# Side-chain preferences at a modelled antibody interface with an mRNA interferase

The target is an mRNA interferase, a type of bacterial toxin that cleaves messenger RNA. The site considered here spans several strands and their neighbouring loops, and the binder is an antibody Fv.

Target sequence: MKKGDVYEVFLDPTLGSEQSGRRPAVIISGDLANTNLNTVIVVPFTTKLKKYHNNLILNPNKKNGLSKKSEAMPIHIRSLAKERLKVKIGTLTVSEMNKIIDGLEKIIKY

Starting Fv: VH: QVQLVQSGAEVKKPGASVKVSCKAFGYTFTKYYIHWVRQAPGQGLEWVGWIAPKNGDTRYAQKFQGRVTMTRDTSISTAYMELSRLRSDDTAVYYCARDIVGFPLGLDSWGQGTMVTVSS VL: DIQMTQSPSSVSASVGDRVTIACQASQYVDGYLNWYQQRPGKAPQLLIYAADDLASGVPSRFSGSGSGTDFTLTINSLQPEDFATYYCQQVYQERITFGGGTKLEIK

Predicted complex (target, then binder):
């Protein structure tokens, strides 16, 4: 499991407006943490496009492994047990990862 | 052309086991879960479980836990479901169906079904 | 596990009618709800996925709606080939479940 890897994850159980269900997510945690911890930090995708400002929208391609046009949802960032990550389906580019991280920073910075 | 072809009908006695096969054609076998769904005569659809052909991971409905085993052979693009300790209420048509890994986009291709009859 | 309740269990209708079929989940399933059509003696066919997305080749007279726990399948201008049994399916959990089915019969 490496930073930039896209996995199928199962997010159930969840509460309220939390992003839920079976979906792709990209690992955004650094590889030192990924190697040494039982958890990873992910940003999930949705196919119900919200088109939020600064969110990355990706078309499916062979590299990313997405099956449908998807929006990365940094607001739904989540720490997951590694057991929730089932199948690696692809990877994102460094440029795509930077866009996701930049969007997350805008959410969490003062 | 995407197709799932199942093994033929089976007649079994109570207490026996049955193994149904499902051969996939026309797509990359390891990109899709294989689900098994059964339907007793005159009844609705009942999910039995799924297998991820790439790594062999499985999940079973709680009702079948301990009696069902799902396997696959990726070299021949074939999934298997084995149900043990059969009883008369296991009489049903057993379908395999595929579901793409990632977003759950539905069971978009189904096998023709395999009738399993359990009678004394 | 999440239980799926369909209503009605059967409905009689005429060609050209508008028919609605309800599906209720025992727990929140977001939009992870699929619909299947099964004609007598045939395997089920995917009709709708993600609550409201039509599967490939499905006519536009079919539509799905709902989110959370309450979902509806609608058939506008019923055709002779639409007389079948319809099943909802939640795919929210790893262990999926189907509704009990709704049989649509010709009047």
């Amino acid at each position: 499991m490496k930073k930039g890897d896209v996995y199928e994850v199962f997010l159930d159980p969840t509460l309220g407006s939390e992003q839920s269900g079976r979906r792709p997510a990209v690992i955004i945690s650094g590889d030192l943490a990924n190697t040494n911890l039982n958890t990873v930090i992910v940003v999930p995708f949705t196919t119900k496009l919200k088109k939020y400002h600064n969110n990355l929208i990706l078309n499916p391609n062979k590299k990313n492994g997405l099956s449908k046009k998807s929006e990365a949802m940094p607001i739904h960032i989540r720490s997951l047990a590694k057991e929730r990550l089932k199948v690696k389906i692809g990877t994102l580019t460094v440029s795509e990862m930077n866009k996701i991280i930049d969007g997350l920073e805008k959410i969490i910075k003062y | 052309q995407v197709q799932l072809v199942q093994s033929g009908a089976e007649v079994k006695k109570p207490g026996a086991s049955v193994k149904v096969s499902c051969k996939a054609f026309g797509y990359t076998f390891t990109k899709y879960y294989i689900h098994w769904v059964r339907q007793a005569p005159g009844q609705g659809l009942e999910w039995v479980g799924w297998i991820a052909p790439k790594n062999g991971d499985t999940r079973y409905a709680q009702k079948f836990q301990g009696r069902v085993t799902m396997t696959r052979d990726t070299s021949i693009s074939t999934a298997y479901m084995e149900l043990s300790r059969l009883r008369s209420d296991d009489t049903a048509v057993y379908y395999c169906a595929r579901d793409i890994v990632g977003f759950p986009l539905g069971l978009d291709s189904w096998g023709q079904g395999t009738m399993v009859t359990v009678s004394s | 596990d999440i239980q799926m309740t369909q209503s009605p269990s059967s409905v009689s209708a005429s060609v050209g009618d508008r028919v609605t079929i309800a599906c209720q989940a025992s727990q929140y399933v977001d939009g992870y709800l699929n619909w299947y059509q099964q004609r007598p003696g045939k395997a089920p066919q995917l009709l709708i996925y993600a609550a409201d997305d039509l599967a490939s080749g499905v006519p536009s007279r079919f539509s799905g709606s709902g989110s959370g726990t309450d979902f509806t399948l609608t058939i506008n201008s019923l055709q002779p080939e639409d007389f079948a049994t319809y099943y909802c399916q939640q795919v929210y959990q790893e262990r999926i479940t189907f509704g009990g089915g709704t049989k649509l019969e010709i009047k």

Numbering is sequential along each chain. The prefixes H: and L: mark the binder's heavy and light chains, and unprefixed residues belong to the target. The strands contribute Glu8, Phe10, Arg22, Arg23, Lys86, Val87 and Ile89 to the site, and the loops add Asp12, Ser20, Gly21, Lys48 and Ser67.

All structures and binding changes come from a computational model, and none is measured. Each round mutates the best design so far, called the reference, and is compared with it.

## Round 1: H:Asp99Gly and L:Tyr32Arg

In the starting design, H:Asp99 forms a salt bridge with Arg22. L:Tyr32 lies against Gly21 and hydrogen-bonds to Arg23 and the backbone of Ser20 and Arg22. With glycine and arginine in their places, predicted affinity falls, and the start remains the reference.

The variant cannot be placed reliably on the target. Removing an acid and adding a base near target arginines is plausibly unfavourable, although the effects cannot be separated.

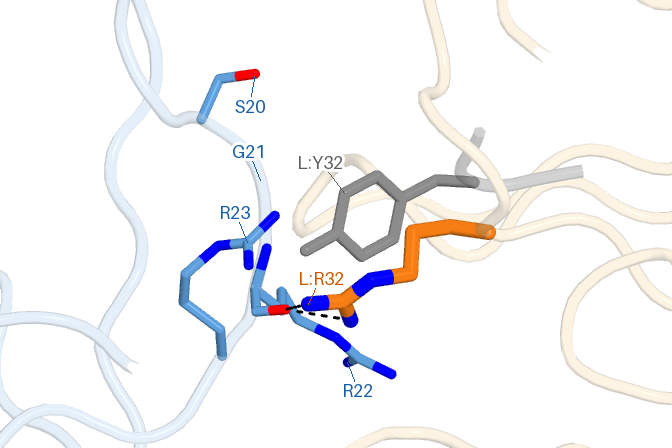
L:Tyr32Arg beside Ser20, Gly21, Arg22 and Arg23, with the old side chain in gray, the new one in orange and target residues in blue. The close-ups each come from a single predicted structure, whose polar contacts are dashed; a bond that most other predictions lack is treated as absent in the text.

## Round 2: H:Ala52Ile

Isoleucine replaces H:Ala52, a CDR-H2 residue with no consistent target contact. The variant ranks better and becomes the reference.

H:Ile52 packs against Val87. The larger side chain probably reaches a hydrophobic surface that alanine is too short to cover.

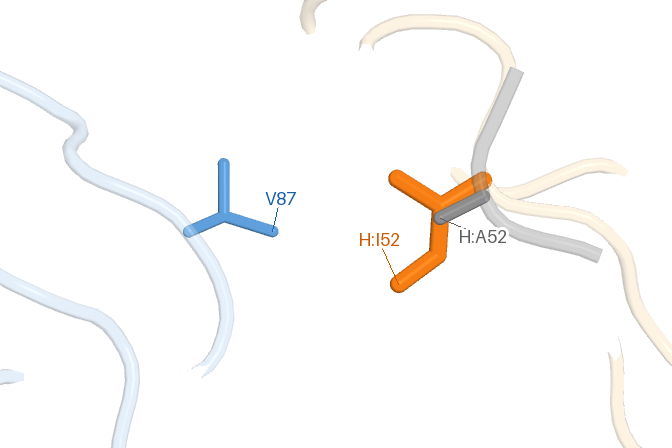
H:Ala52Ile beside Val87.

## Round 3: H:Tyr33Leu and L:Gln93Ser

H:Tyr33 in CDR-H1 hydrogen-bonds to Glu8 and rests against both Glu8 and Arg22, while L:Gln93 in CDR-L3 only grazes Phe10. Predicted binding is much weaker with leucine and serine, and neither is kept.

No dependable pose emerges. Leucine cannot replace the tyrosine's hydrogen bond, which offers one explanation, but the serine may also contribute.

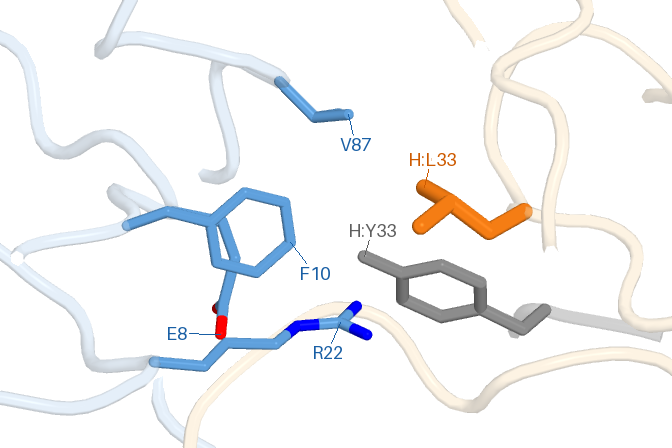
H:Tyr33Leu with Glu8, Phe10, Arg22 and Val87.

## Round 4: H:Gly102Asn and L:Tyr28Ile

The backbone of H:Gly102 in CDR-H3 hydrogen-bonds to Glu8 and Arg22, and L:Tyr28 in CDR-L1 brushes Gly16 and Ser20. The predicted effect of mutating both is negative, so the reference stands.

H:Asn102 keeps the backbone bonds, packs against Leu66 and Ser67, and adds hydrogen bonds to Gly65 and Ser67. L:Ile28 makes no lasting contact. These gains do not explain the result, though burying an amide or giving up glycine's flexibility may carry a cost.

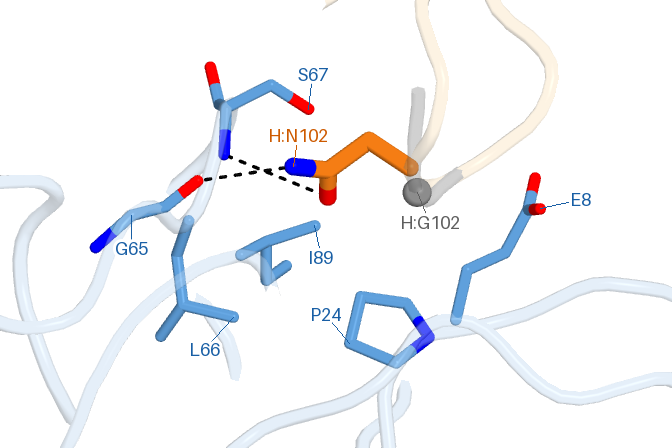
H:Gly102Asn among Glu8, Pro24, Gly65, Leu66, Ser67 and Ile89.

## Round 5: H:Ile100Pro and H:Val101Ile

Within CDR-H3, H:Ile100 touches Ser67 and bonds to Arg22 through its backbone, while H:Val101 lies against Glu8 and Val87. The double mutant ranks about the same and is not carried forward.

H:Pro100 retains the backbone bond but loses Ser67, H:Ile101 keeps the valine's partners, and H:Phe103 gains a backbone hydrogen bond to Arg22. The loss and gain may offset each other, or both may be minor.

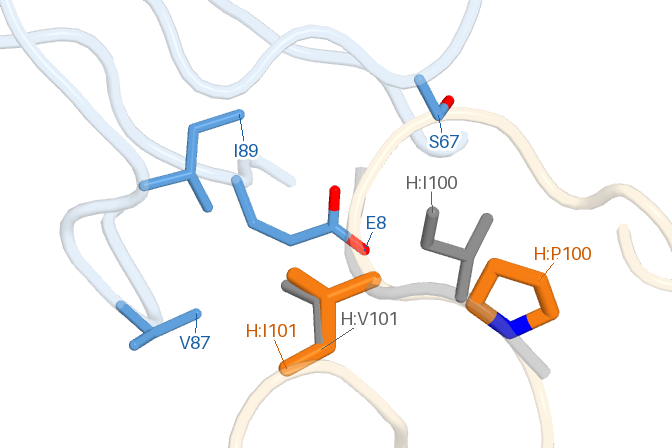
H:Ile100Pro and H:Val101Ile with Glu8, Ser67, Val87 and Ile89.

## Round 6: H:Val101Ile

H:Val101, which contacts Glu8 and Val87, now changes to isoleucine alone. Predicted affinity is essentially unchanged, and the reference keeps valine.

Isoleucine meets the same residues, suggesting that this pose accommodates an extra carbon without profiting from it.

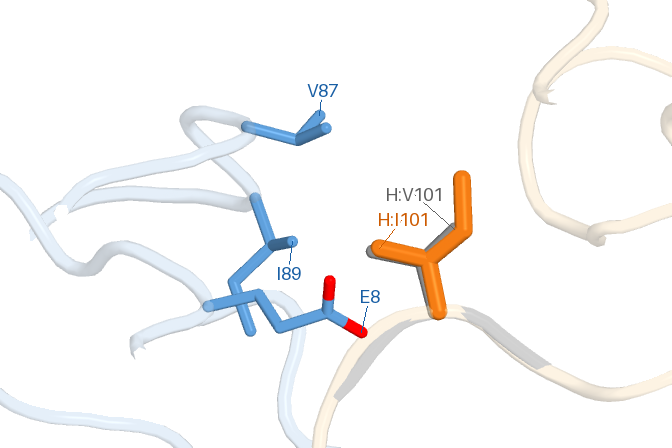
H:Val101Ile near Glu8, Val87 and Ile89.

## Round 7: H:Pro104Ile and L:Glu94Leu

H:Pro104 in CDR-H3 sits against Arg22. L:Glu94 in CDR-L3 contacts Phe10 and forms a salt bridge with Lys86. When they become isoleucine and leucine, predicted affinity falls sharply, and the pair is discarded.

The variant's placement is too uncertain to assign contacts. Leucine cannot pair with the charge of Lys86, and losing proline may loosen CDR-H3, so either mutation could be responsible.

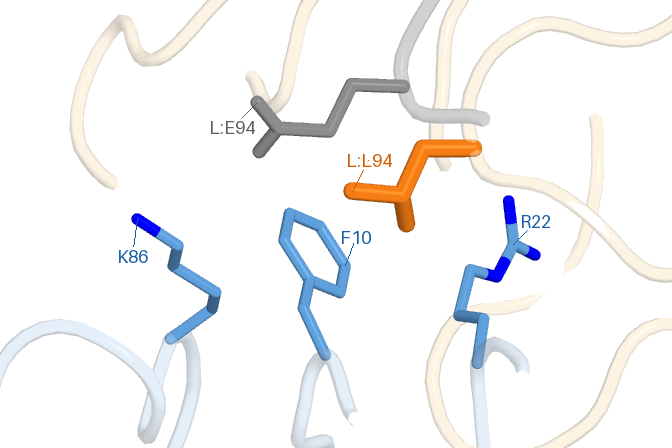
L:Glu94Leu with Phe10, Arg22 and Lys86.

## Round 8: L:Asp52Ser and L:Tyr92Phe

L:Asp52 in CDR-L2 makes a salt bridge with Lys48. L:Tyr92 in CDR-L3 hydrogen-bonds to Asp12 and covers Asp12, Ser20 and Gly21. The predicted effect of the mutations is roughly neutral, leaving the reference in place.

L:Phe92 preserves the packing without the hydrogen bond, and L:Ser52 loses steady contact. The bond from L:Tyr49 to Lys68 and the salt bridge from L:Asp53 to Lys48 also disappear. These polar contacts appear to add little here, perhaps because water readily replaces them.

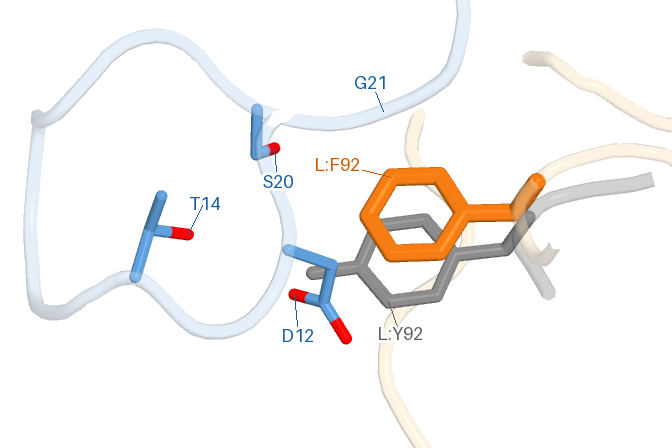
L:Tyr92Phe beside Asp12, Thr14, Ser20 and Gly21.

## Round 9: H:Ile52Thr and H:Leu105Ile

H:Ile52 rests on Val87, whereas H:Leu105 in CDR-H3 makes only marginal contact with Ser67 and Lys68. The variant carrying threonine and isoleucine ranks far worse and is dropped.

It yields no trustworthy pose. A smaller, polar threonine should suit Val87 less well, consistent with round 2, but altered branching at H:105 could also disturb the loop.

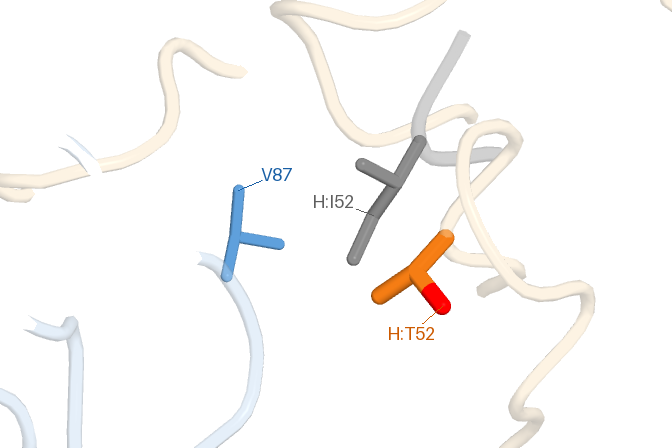
H:Ile52Thr beside Val87.

## Round 10: H:Pro104Gly and L:Asp53Lys

Glycine replaces the proline that touches Arg22, and lysine replaces a CDR-L2 aspartate that forms salt bridges with Lys48 and Lys68. The predicted effect is strongly negative, and the reference is retained.

The bound arrangement is again uncertain. L:Lys53 would probably be repelled by the target lysines, while glycine may make CDR-H3 harder to hold in shape.

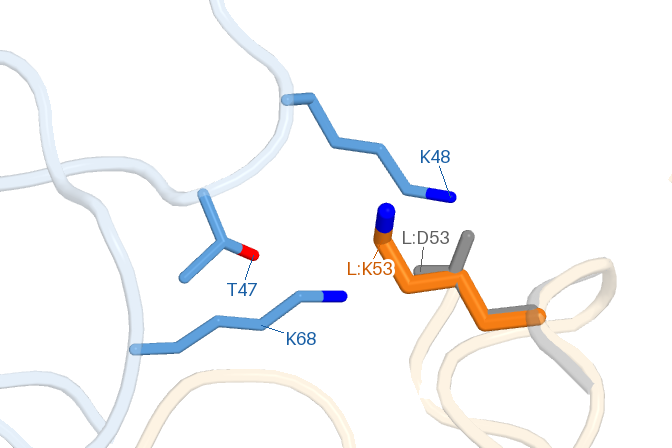
L:Asp53Lys near Thr47, Lys48 and Lys68, with the variant laid onto the earlier design's pose.

## Round 11: H:Ile100Lys and H:Phe103Asp

H:Ile100 contacts Ser67 and, through its backbone, Arg22. H:Phe103 packs against Arg23, Pro24, Phe45, Thr46 and Thr47. With both hydrophobic residues exchanged for charged ones, predicted binding is much stronger, and this variant becomes the reference.

The pose shifts. H:Lys100 keeps the backbone bond to Arg22, H:Asp103 settles against Ser67, and H:Trp50 and H:Ile52 gain packing with Lys86. The H:Gly102 backbone trades Arg22 for Ser67, H:Tyr33 leaves Arg22, and H:Lys54 loses its bond to the Lys88 backbone. The benefit may come from this resettling of the heavy chain on a largely basic surface, but neither mutation can be credited alone.

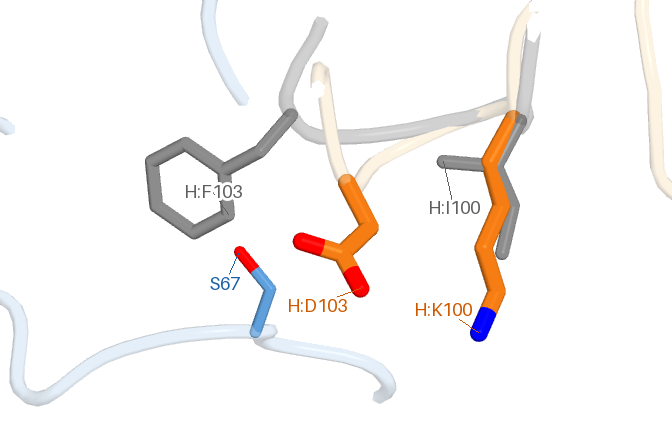
H:Ile100Lys and H:Phe103Asp near Ser67, with the old binder laid onto the new pose.

## Round 12: L:Val91Asp and L:Ile96Phe

In CDR-L3, L:Val91 just reaches Arg22, and L:Ile96 has no persistent target partner. Predicted affinity rises with aspartate and phenylalanine, and both enter the reference.

L:Asp91 forms a salt bridge with Arg22, which L:Phe96 touches lightly. Elsewhere, H:Arg59 no longer lies close to the like-charged Lys86, and L:Asp53 loses its salt bridge with Lys68. Added charge pairing at Arg22 is a plausible reason for the gain, although the phenylalanine may share in it.

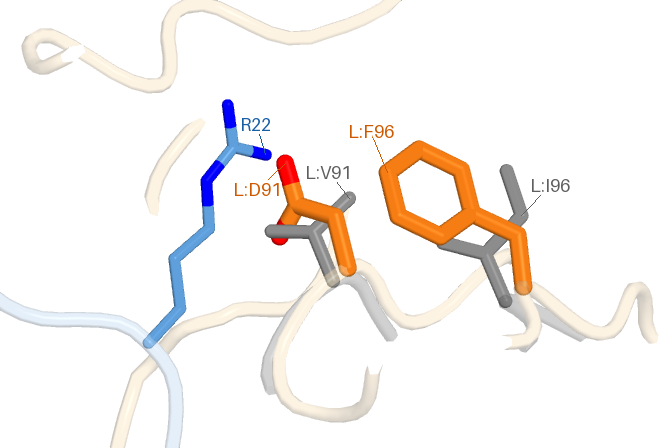
L:Val91Asp and L:Ile96Phe beside Arg22.

## Round 13: H:Asp103Leu and L:Glu94Tyr

These mutations remove the acid lying against Ser67 and the acid that contacts Phe10 and pairs with Lys86. The variant ranks far worse, so both acids stay.

H:Leu103 still meets Ser67 and L:Tyr94 still meets Phe10, but the salt bridge is gone and H:Arg59 is again near Lys86. Also lost are the H:Gly102 bond to Ser67 and the packing of H:Pro104 against Arg22 and L:Asp30 against Lys48. Packing alone seems a poor substitute for negative charge at one or both positions.

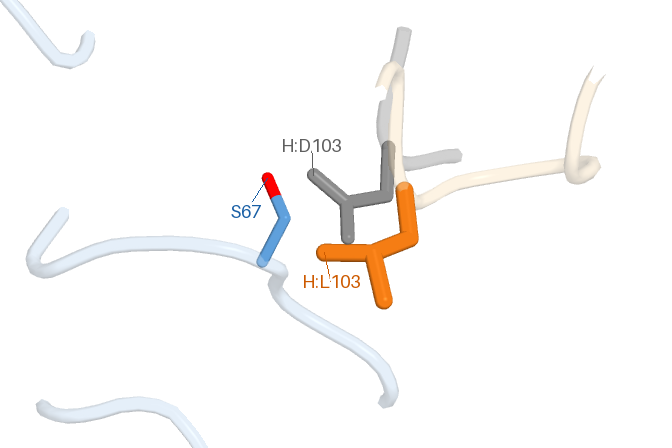
H:Asp103Leu beside Ser67.

## Round 14: L:Gln93Tyr

L:Gln93, which now lies against Asp12, becomes tyrosine. Predicted binding is weaker, and glutamine is retained.

Tyrosine also packs against Asp12, so the contacts leave the difference unexplained. A rigid ring may fit less comfortably than a flexible amide.

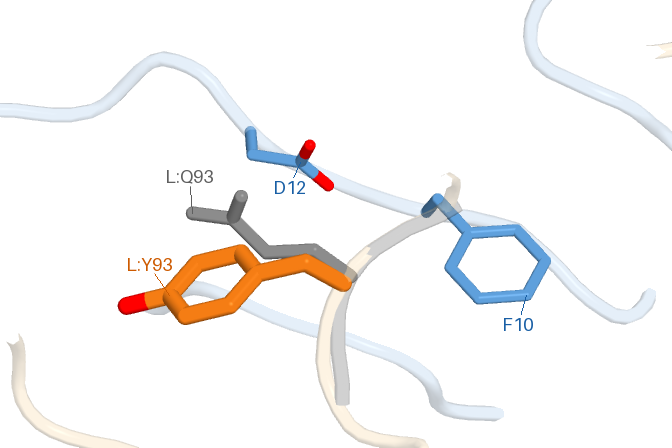
L:Gln93Tyr with Phe10 and Asp12.

## Round 15: H:Val101Ile and L:Gln93Ser

In the reference, H:Val101 touches Val87 and L:Gln93 touches Asp12. Enlarging the first and shortening the second makes predicted affinity fall steeply, and neither change is adopted.

H:Ile101 still contacts Val87, but L:Ser93 only skims Phe10 and Asp12. L:Tyr92 loses its bonds to the backbone of Ser20 and Arg22, and L:Asp30 stops packing against Lys48. New contacts from H:Lys54 to Lys88, H:Asn55 to Lys86 and L:Tyr32 to Gly21 evidently do not compensate. The serine may unsettle CDR-L3, but H:Val101Ile is not cleared, since its neutral result predates the shift in pose.

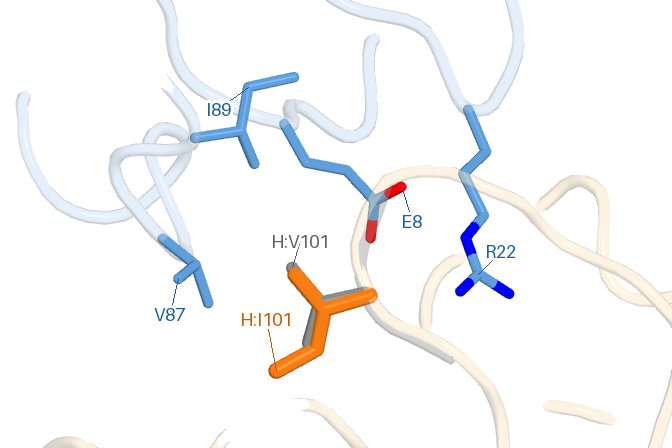
H:Val101Ile with Glu8, Arg22, Val87 and Ile89.

## Round 16: H:Tyr33Leu and L:Asp30Gly

H:Tyr33 hydrogen-bonds to Glu8, while L:Asp30 in CDR-L1 lies against Lys48 in a salt bridge. Leucine and glycine together have a large negative predicted effect, and the reference holds.

The pose moves, leaving H:Leu33 against Arg22 and L:Gly30 without a stable partner. H:Trp50 switches from Lys86 to Phe10, and H:Asn55 and H:Asp57 engage Lys86, while the bonds from H:Gly102 to Ser67 and L:Tyr32 to Arg22 break. The polar links to Glu8 and Lys48 may together help to orient the Fv.

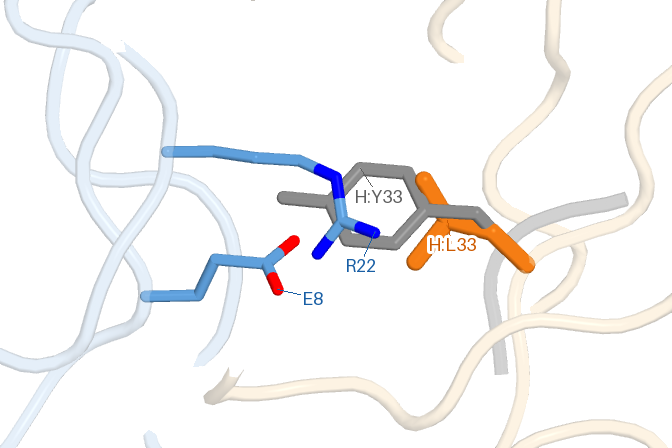
H:Tyr33Leu near Glu8 and Arg22, with the old binder laid onto the new pose.

## The best design and what the target favours

The best design is the round 12 variant, which ranks far better than the start. It carries H:Ala52Ile, H:Ile100Lys, H:Phe103Asp, L:Val91Asp and L:Ile96Phe, and its interface is predicted with confidence.

Final Fv: VH: QVQLVQSGAEVKKPGASVKVSCKAFGYTFTKYYIHWVRQAPGQGLEWVGWIIPKNGDTRYAQKFQGRVTMTRDTSISTAYMELSRLRSDDTAVYYCARDKVGDPLGLDSWGQGTMVTVSS VL: DIQMTQSPSSVSASVGDRVTIACQASQYVDGYLNWYQQRPGKAPQLLIYAADDLASGVPSRFSGSGSGTDFTLTINSLQPEDFATYYCQQDYQERFTFGGGTKLEIK

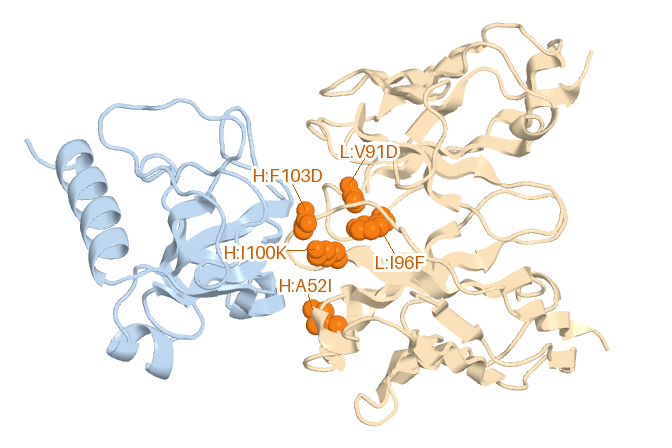
The whole final complex, with the target in pale blue, the binder in pale orange and side chains that differ from the start as orange spheres.

The predictions favour acids facing the target's basic residues. Arg22 is central, pairing with H:Asp99 and L:Asp91 while H:Pro104 and L:Tyr32 pack against it. L:Glu94 similarly meets Lys86, and L:Asp30 meets Lys48. Hydrophobic bulk is favoured at H:52 opposite Val87, the only gain isolated by a single mutation. In CDR-H3, by contrast, H:Lys100 with H:Asp103 is much preferred to the hydrophobic pair it replaces.

The modelled interface also draws on H:Tyr33 and the H:Gly102 backbone for hydrogen bonds to Glu8, an aromatic ring at L:92 over Ser20 and Gly21, and glutamine at L:93 beside Asp12. The predictions disfavour tyrosine at L:93. They also argue against replacing H:Tyr33, H:Gly102 or H:Pro104, removing the acids at H:99, L:30 or L:94, and adding positive charge at L:32 or L:53, although these cautions rest on paired mutations.